The target was the bacterial plasmid stabilization protein ParE.

Target sequence: MSRNWVVRLTHQAELDVLDITKWTTEQFGALQADQYLETISLALEALTNGPETPVVKNRNELAPGICTLHIASYGRKASHFVVFRVSEEQVLDILRILHDRMDLSRHIPDSQFLPH

Starting binder sequence: SESDERFARILLQMLSYAATPEEVAAIAAEAEKLRGNPAAMRRYYVRQLRINLLKKAERLEREEGGQ

Folding the sequences together gives this model.
């Protein structure tokens, strides 16, 4: 039975995708940027089945409720994590899409800048 | 089917970002042309996502640099 999770990109996640798309276009051209955007979209589609899959990692040490998914988990070449959390029943908010060479604790506002 | 479910999920995802009835109508029309082909539907989604992101970037630049 399929699960119907809504996957929403936050404003910052949209900017992350835009930055990735611009950089990829500049380095490799528009075709490669479209292919990578497709790769990102496949990972987001996979999350519509829900966050309870083996490839999703719980990262509460970064901030409460934070999960990550490496985009390459679905068989395509990729270098980014999707950072997300459950915001409502059957709703996932994509908070960031960050390069896997980044120190996530420095780039997720939750670990360094969360109001407590 | 799995293919039909995938097509429907892509369509629903696009519709969730549509801001106007004109955008909804355009998505529905293209989905009709692409029915049964989730790979083509994904390519359509990717093109529209890039266009919408670039429009957002343009708007933000106007808001930051303009009055």
């Amino acid at each position: 039975m399929s699960r119907n999770w809504v996957v929403r990109l936050t404003h910052q996640a949209e900017l992350d995708v835009l930055d990735i798309t611009k950089w990829t276009t500049e380095q490799f051209g528009a075709l490669q940027a479209d292919q990578y955007l497709e790769t990102i979209s496949l990972a987001l589609e996979a999350l519509t089945n829900g966050p309870e899959t083996p490839v999703v990692k719980n990262r509460n040490e970064l901030a409460p409720g934070i999960c990550t998914l490496h985009i390459a988990s679905y068989g395509r070449k990729a270098s980014h994590f999707v950072v997300f959390r459950v915001s409502e029943e059957q709703v996932l908010d994509i908070l960031r899409i960050l390069h896997d060479r980044m120190d996530l604790s420095r780039h997720i506002p939750d670990s360094q800048f969360l109001p407590h | 089917s799995e293919s039909d479910e995938r097509f429907a999920r892509i369509l629903l995802q696009m519709l969730s970002y549509a801001a106007t009835p004109e955008e909804v109508a355009a998505i529905a029309a293209e989905a009709e042309k692409l029915r049964g082909n989730p790979a083509a539907m994904r390519r359509y989604y990717v093109r529209q996502l890039r266009i919408n992101l670039l429009k957002k970037a343009e708007r933000l630049e106007r808001e930051e640099g303009g009055q």

All structures and outcomes here were predicted computationally, and none was tested by experiment.

The first mutant combined R6H and R9K in the binder's first helix. The starting design had no reliable placement on the target, so neither arginine had assignable contacts. Against that parent sequence, the mutant was predicted to bind worse. It too lacked a defined position, leaving no contacts to explain the decline.

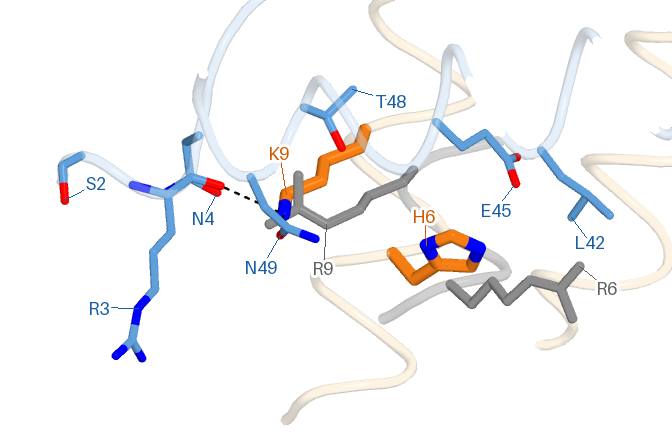
R6H and R9K near target S2, R3, N4, L42, E45, T48 and N49, with old side chains gray, new ones orange and target residues blue. Here and below, any dashes link polar atoms that lie close in one sampled model; some don't hold up in repeat predictions, and the text doesn't count them.

Q13Y and Y17A changed two other residues of helix 1, likewise without assignable partners. With this pair, the modelled association seemed to improve greatly. The binder now took up a definite position, with Y13 lying against target R8 and L9 and hydrogen-bonding to the L9 backbone, and A17 touching target E14. An aromatic ring with a polar tip plausibly suited that strand, although neither substitution could be credited alone. This mutant became the parent sequence.

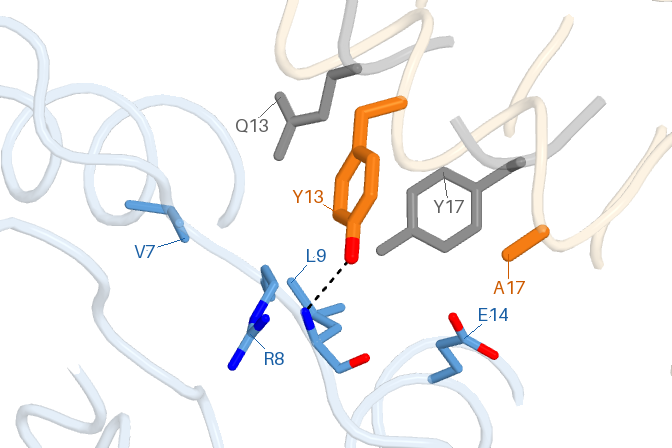
Q13Y and Y17A with target V7, R8, L9 and E14, the old binder superimposed on the new pose.

V46I enlarged a valine in binder helix 3 that rested against target D34 and E38. Its predicted effect on binding was essentially nil. Isoleucine kept both partners and also reached target L37, so there was apparently room for another methyl group but little to gain from it. Valine stayed.

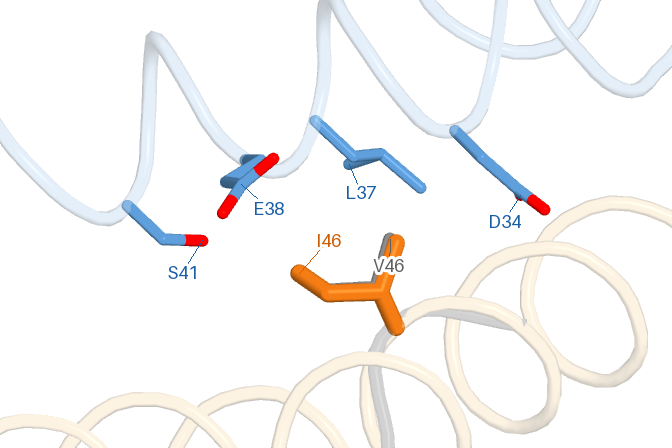
V46I beside target D34, L37, E38 and S41.

A31G removed a methyl group from binder helix 2, where the alanine had no persistent contact with the target. Mutant and parent sequence came out about equal in predicted binding. Glycine made no lasting contact either, and its usual cost to helix stability did not show. It was not carried forward.

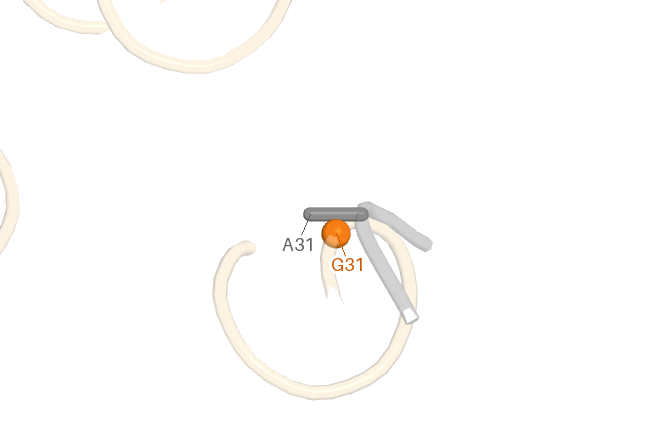
A31G, with no target residue near enough to be drawn.

R42K replaced a helix 3 arginine that lay against target E38 and formed a salt bridge with it. With lysine, the computed association seemed to hold. K42 had no steady partner on the target, which suggested that the salt bridge was dispensable. The parent sequence kept its arginine.

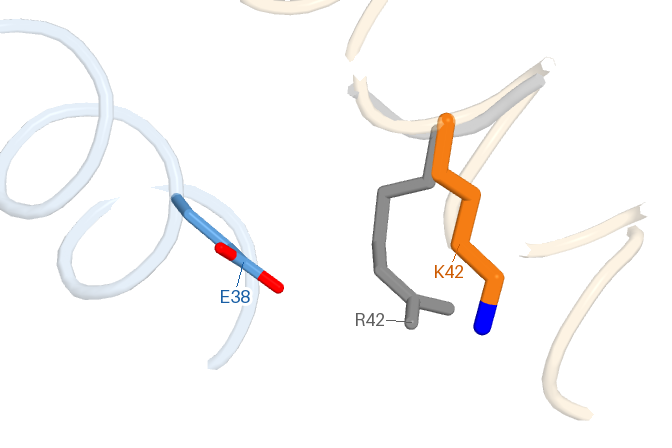
R42K next to target E38.

A17I and L54V came together, altering the alanine at target E14 and a helix 3 leucine that touched target T21, K22 and T25. Their predicted effect on binding was strongly unfavorable, and the binder could no longer be placed reliably. Both new side chains were beta-branched, a shape that helices accommodate less readily, but either or both could have been responsible.

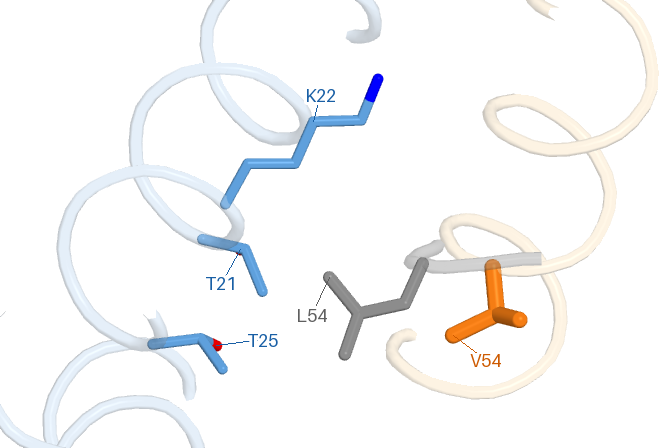
L54V with target T21, K22 and T25.

R42P returned to the binder arginine paired with target E38. Relative to the parent sequence, predicted binding was far worse, and no well-defined complex emerged. Since lysine had given up the salt bridge harmlessly, the likelier cause was the backbone: proline lacks an amide hydrogen and probably disrupted helix 3.

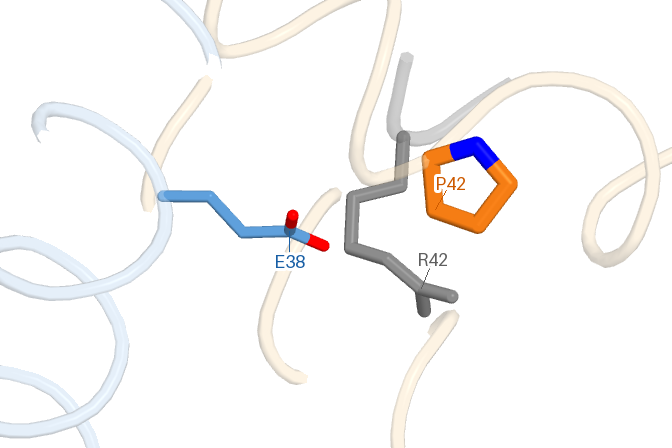
R42P near target E38, the mutant superimposed on the earlier pose.

The next mutant joined A17F, at the contact with target E14, to E61K, at a helix 3 glutamate that formed a salt bridge with target K22. The modelled association seemed to deteriorate sharply, leaving the binder without a settled position. Phenylalanine may have fitted poorly, or the reversed charge may have repelled target K22, but this mutant could not distinguish the two.

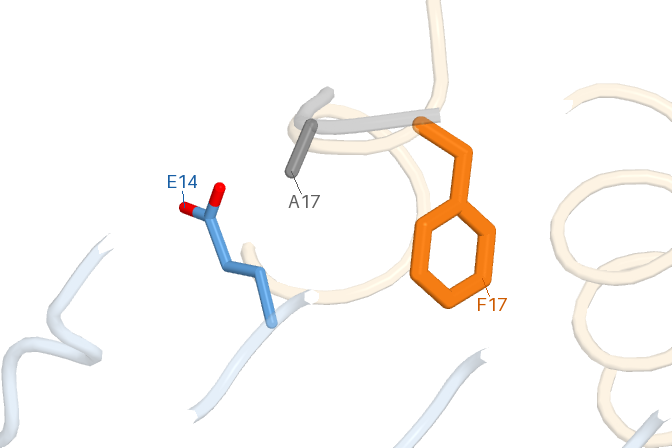
A17F near target E14, the mutant overlaid on the earlier pose.

Y13L replaced the binder tyrosine that lay along target R8 and L9 and bonded to the L9 backbone. The predicted effect on binding was unfavorable. Leucine contacted target V7, L44 and T48 instead, and binder M14 lost its contact with target L44. Hydrophobic contact alone apparently could not replace a ring able to hydrogen-bond to the strand.

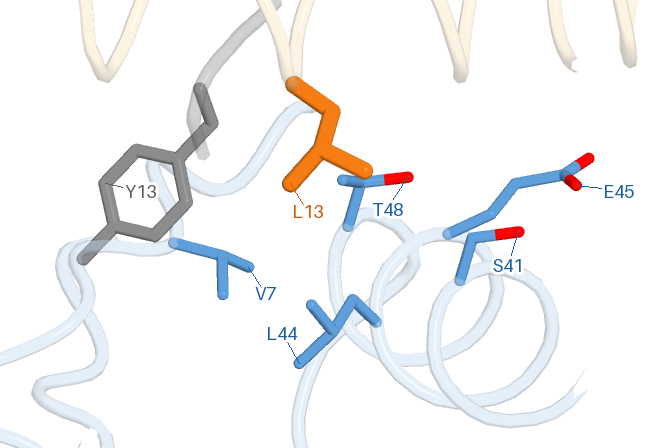
Y13L with target V7, S41, L44, E45 and T48, the old binder superimposed on the new pose.

Y13H put a smaller ring in place of the same tyrosine at target R8 and L9. Compared with the parent sequence, it was predicted to bind far worse. Histidine bonded to the backbone of target V7 and touched V7 and T48, and the binder shifted. Its R9 and S16 reached target N49 and V6, respectively, while its F7 left target S41 and L42 and its I10 left S41. Bonding at a different point on the strand may have drawn helix 1 out of place.

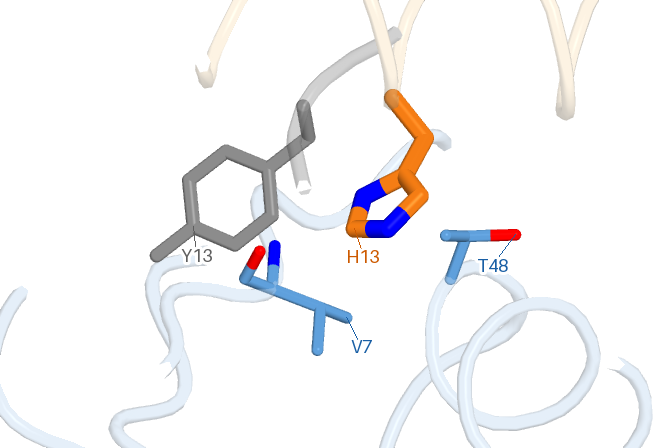
Y13H with target V7 and T48, the old binder overlaid on the new pose.

F7T and A17Y altered the binder phenylalanine on target S41 and L42 and the alanine on target E14. With both, the predicted association seemed to hold. T7 kept the old partners and added target E45, and Y17 still touched E14. Binder L11 gained contact with target S41, but binder M14 left target L44, and binder R42 approached the like-charged target R76. Gains and losses may have cancelled, and the pair was not retained. Tolerance of the original Y17 here pointed to Q13Y as the likelier source of the earlier gain.

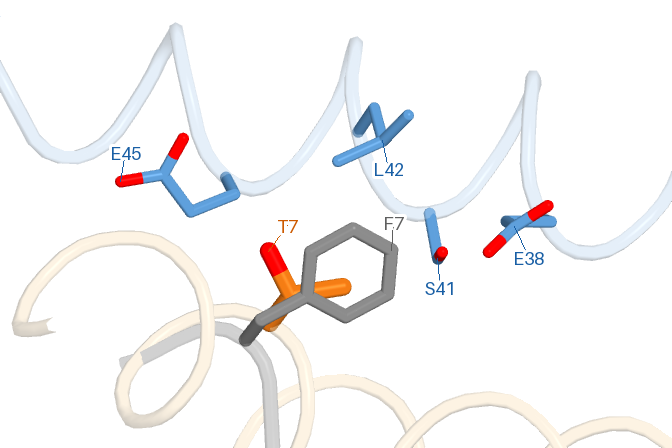
F7T among target E38, S41, L42 and E45.

A17Q and R42H changed the binder residues facing target E14 and E38, respectively. Their computed effect on binding was strongly unfavorable, with no dependable placement of the binder. Loss of the salt bridge alone was an unlikely cause, given R42K, but the contributions of glutamine and histidine could not be separated.

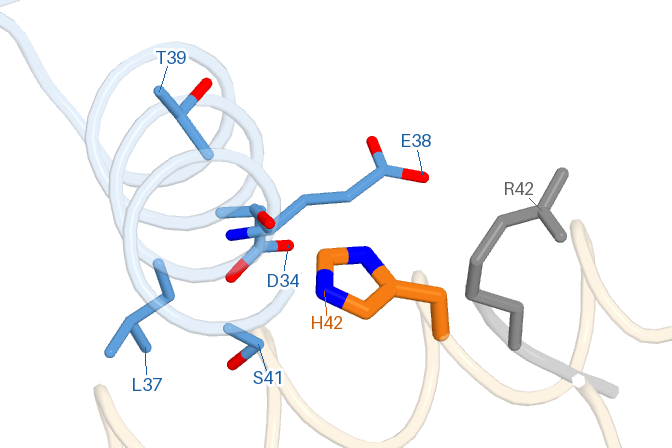
R42H with target D34, L37, E38, T39 and S41, the mutant superimposed on the earlier pose.

L11V shortened a helix 1 leucine that only grazed target S41. Against the parent sequence, it was predicted to bind better. Valine also just brushed S41, and the differences lay elsewhere. Binder I10 gained target V7 and binder V46 gained target L37, while binder L53 left L37 and binder R42 lost its close packing with target E38 but kept the salt bridge. A subtle resettling of the helices was a possible explanation. This mutant became the parent sequence, adding V11 to Y13 and A17.

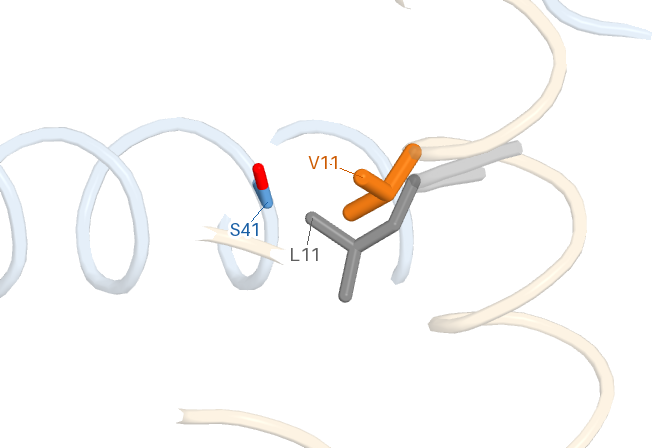
L11V beside target S41.

A17H changed only the binder alanine against target E14. With histidine there, the modelled association seemed to deteriorate severely, and the binder lost its defined position. Position 17 was therefore sensitive in its own right. Bulk alone was an inadequate explanation, since tyrosine had been tolerated alongside F7T in the previous parent sequence.

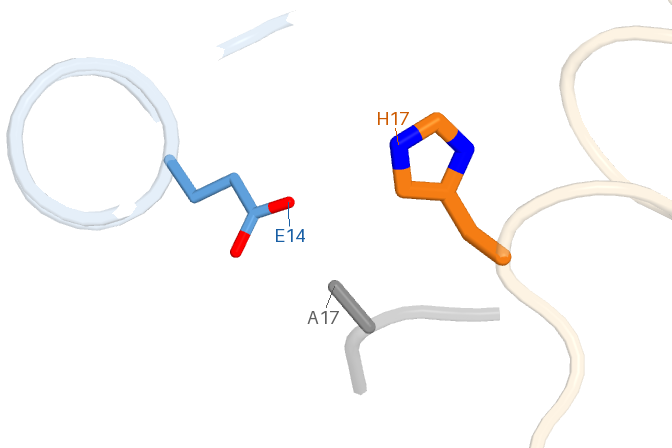
A17H near target E14, the mutant overlaid on the earlier pose.

R6K was paired with Y13Q. Binder R6 had formed a salt bridge with target E45 and a hydrogen bond to target T48, while Y13 held the target strand at R8 and L9. The predicted effect on binding was strongly unfavorable, and no convincing arrangement of the complex remained. That fitted a need for tyrosine at 13, though lysine at 6 may have contributed.

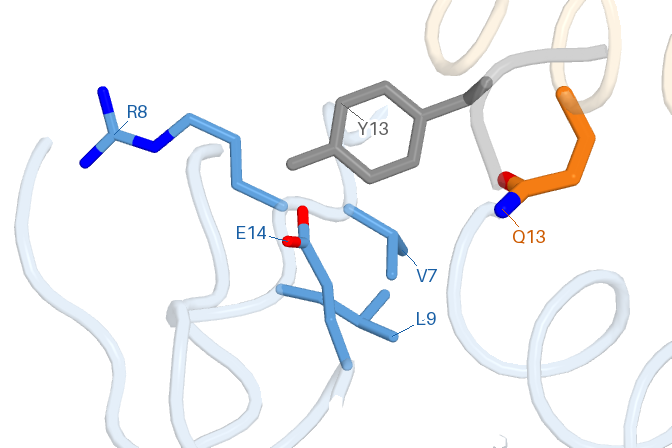
Y13Q with target V7, R8, L9 and E14, the mutant superimposed on the earlier pose.

Y13W substituted a larger ring for the tyrosine on target R8 and L9. Relative to the parent sequence, computed binding was far worse. Like histidine, tryptophan bonded to the backbone of target V7, and it lay against target V7, L44, E45 and T48. The binder moved: its R9 bonded to target T48 and N49, its R6 lost the bond to T48, and its F7 left target E38 and S41. Both nitrogen-containing rings thus seemed to favor a different, poorer register along the strand.

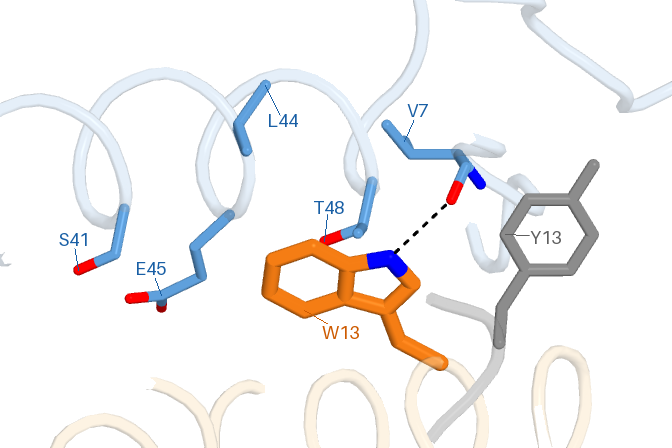
Y13W with target V7, S41, L44, E45 and T48, the old binder overlaid on the new pose.

L54A and E61R replaced the binder leucine on target T21, K22 and T25 and the glutamate paired with K22. With these substitutions, the predicted association seemed to hold. Neither new residue kept a steady contact, so the old interactions appeared dispensable. This cast suspicion on position 17 in the earlier mutants containing L54V and E61K, without proving the case. The parent sequence was unchanged.

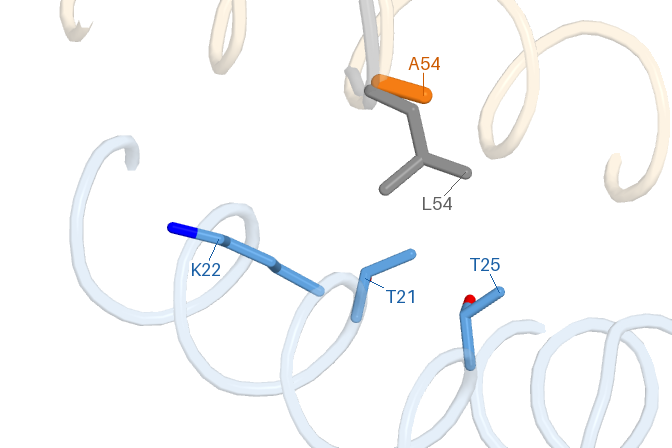
L54A with target T21, K22 and T25.

R6N and N37D changed the binder arginine engaging target E45 and T48 and a loop asparagine with no lasting target contact. Their predicted effect on binding was neutral, and they were not kept. N6 touched both target residues and preserved the hydrogen bond to T48. Binder S3 gained a hydrogen bond to E45, perhaps offsetting the missing salt bridge, while binder I10 lost contact with target S41.

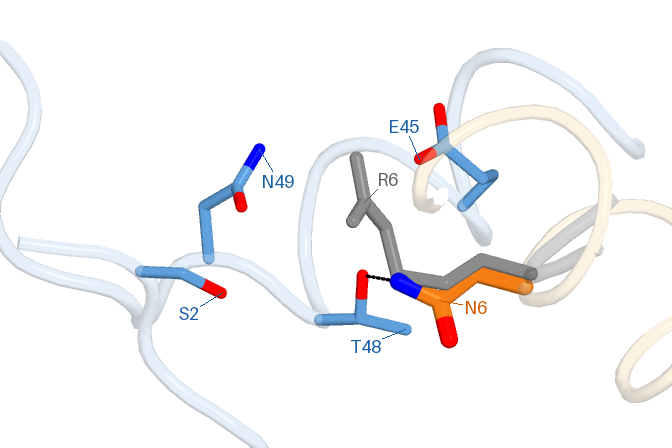
R6N with target S2, E45, T48 and N49.

The best design overall carried L11V, Q13Y and Y17A. It had a confidently modelled interface and was predicted to bind far better than the starting design.

Final binder sequence: SESDERFARIVLYMLSAAATPEEVAAIAAEAEKLRGNPAAMRRYYVRQLRINLLKKAERLEREEGGQ

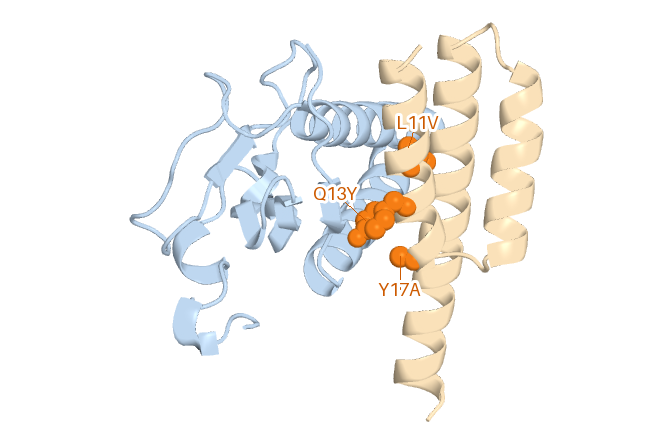
The whole final complex, with the target pale blue, the binder pale orange and the side chains changed by L11V, Q13Y and Y17A as orange spheres.

Taken together, the predictions favored a binder that presented helices 1 and 3 to ParE. The clearest preference was for tyrosine at binder position 13, lying on target R8 and L9 and bonding to the L9 backbone. Alanine was the safest choice at 17, opposite target E14, and valine was preferred to leucine at 11, probably indirectly. In helix 1, the hydrophobic F7, I10 and M14 covered the target surface around V7, L9, V17, S41, L42 and L44. In helix 3, V46 and L49 met target L37, L53, K56 and A57 met target L18, and R50 formed a salt bridge with target D34, although most of these positions were never varied.

The salt bridges from binder positions 6, 42 and 61 and the leucine at 54 appeared replaceable, and threonine was tolerated at 7 alongside Y17. The predictions argued against leucine, histidine or tryptophan at 13, proline at 42 within helix 3, and histidine at 17. Glutamine at 13 and isoleucine, phenylalanine or glutamine at 17 were also suspect, though those substitutions were tried only alongside another.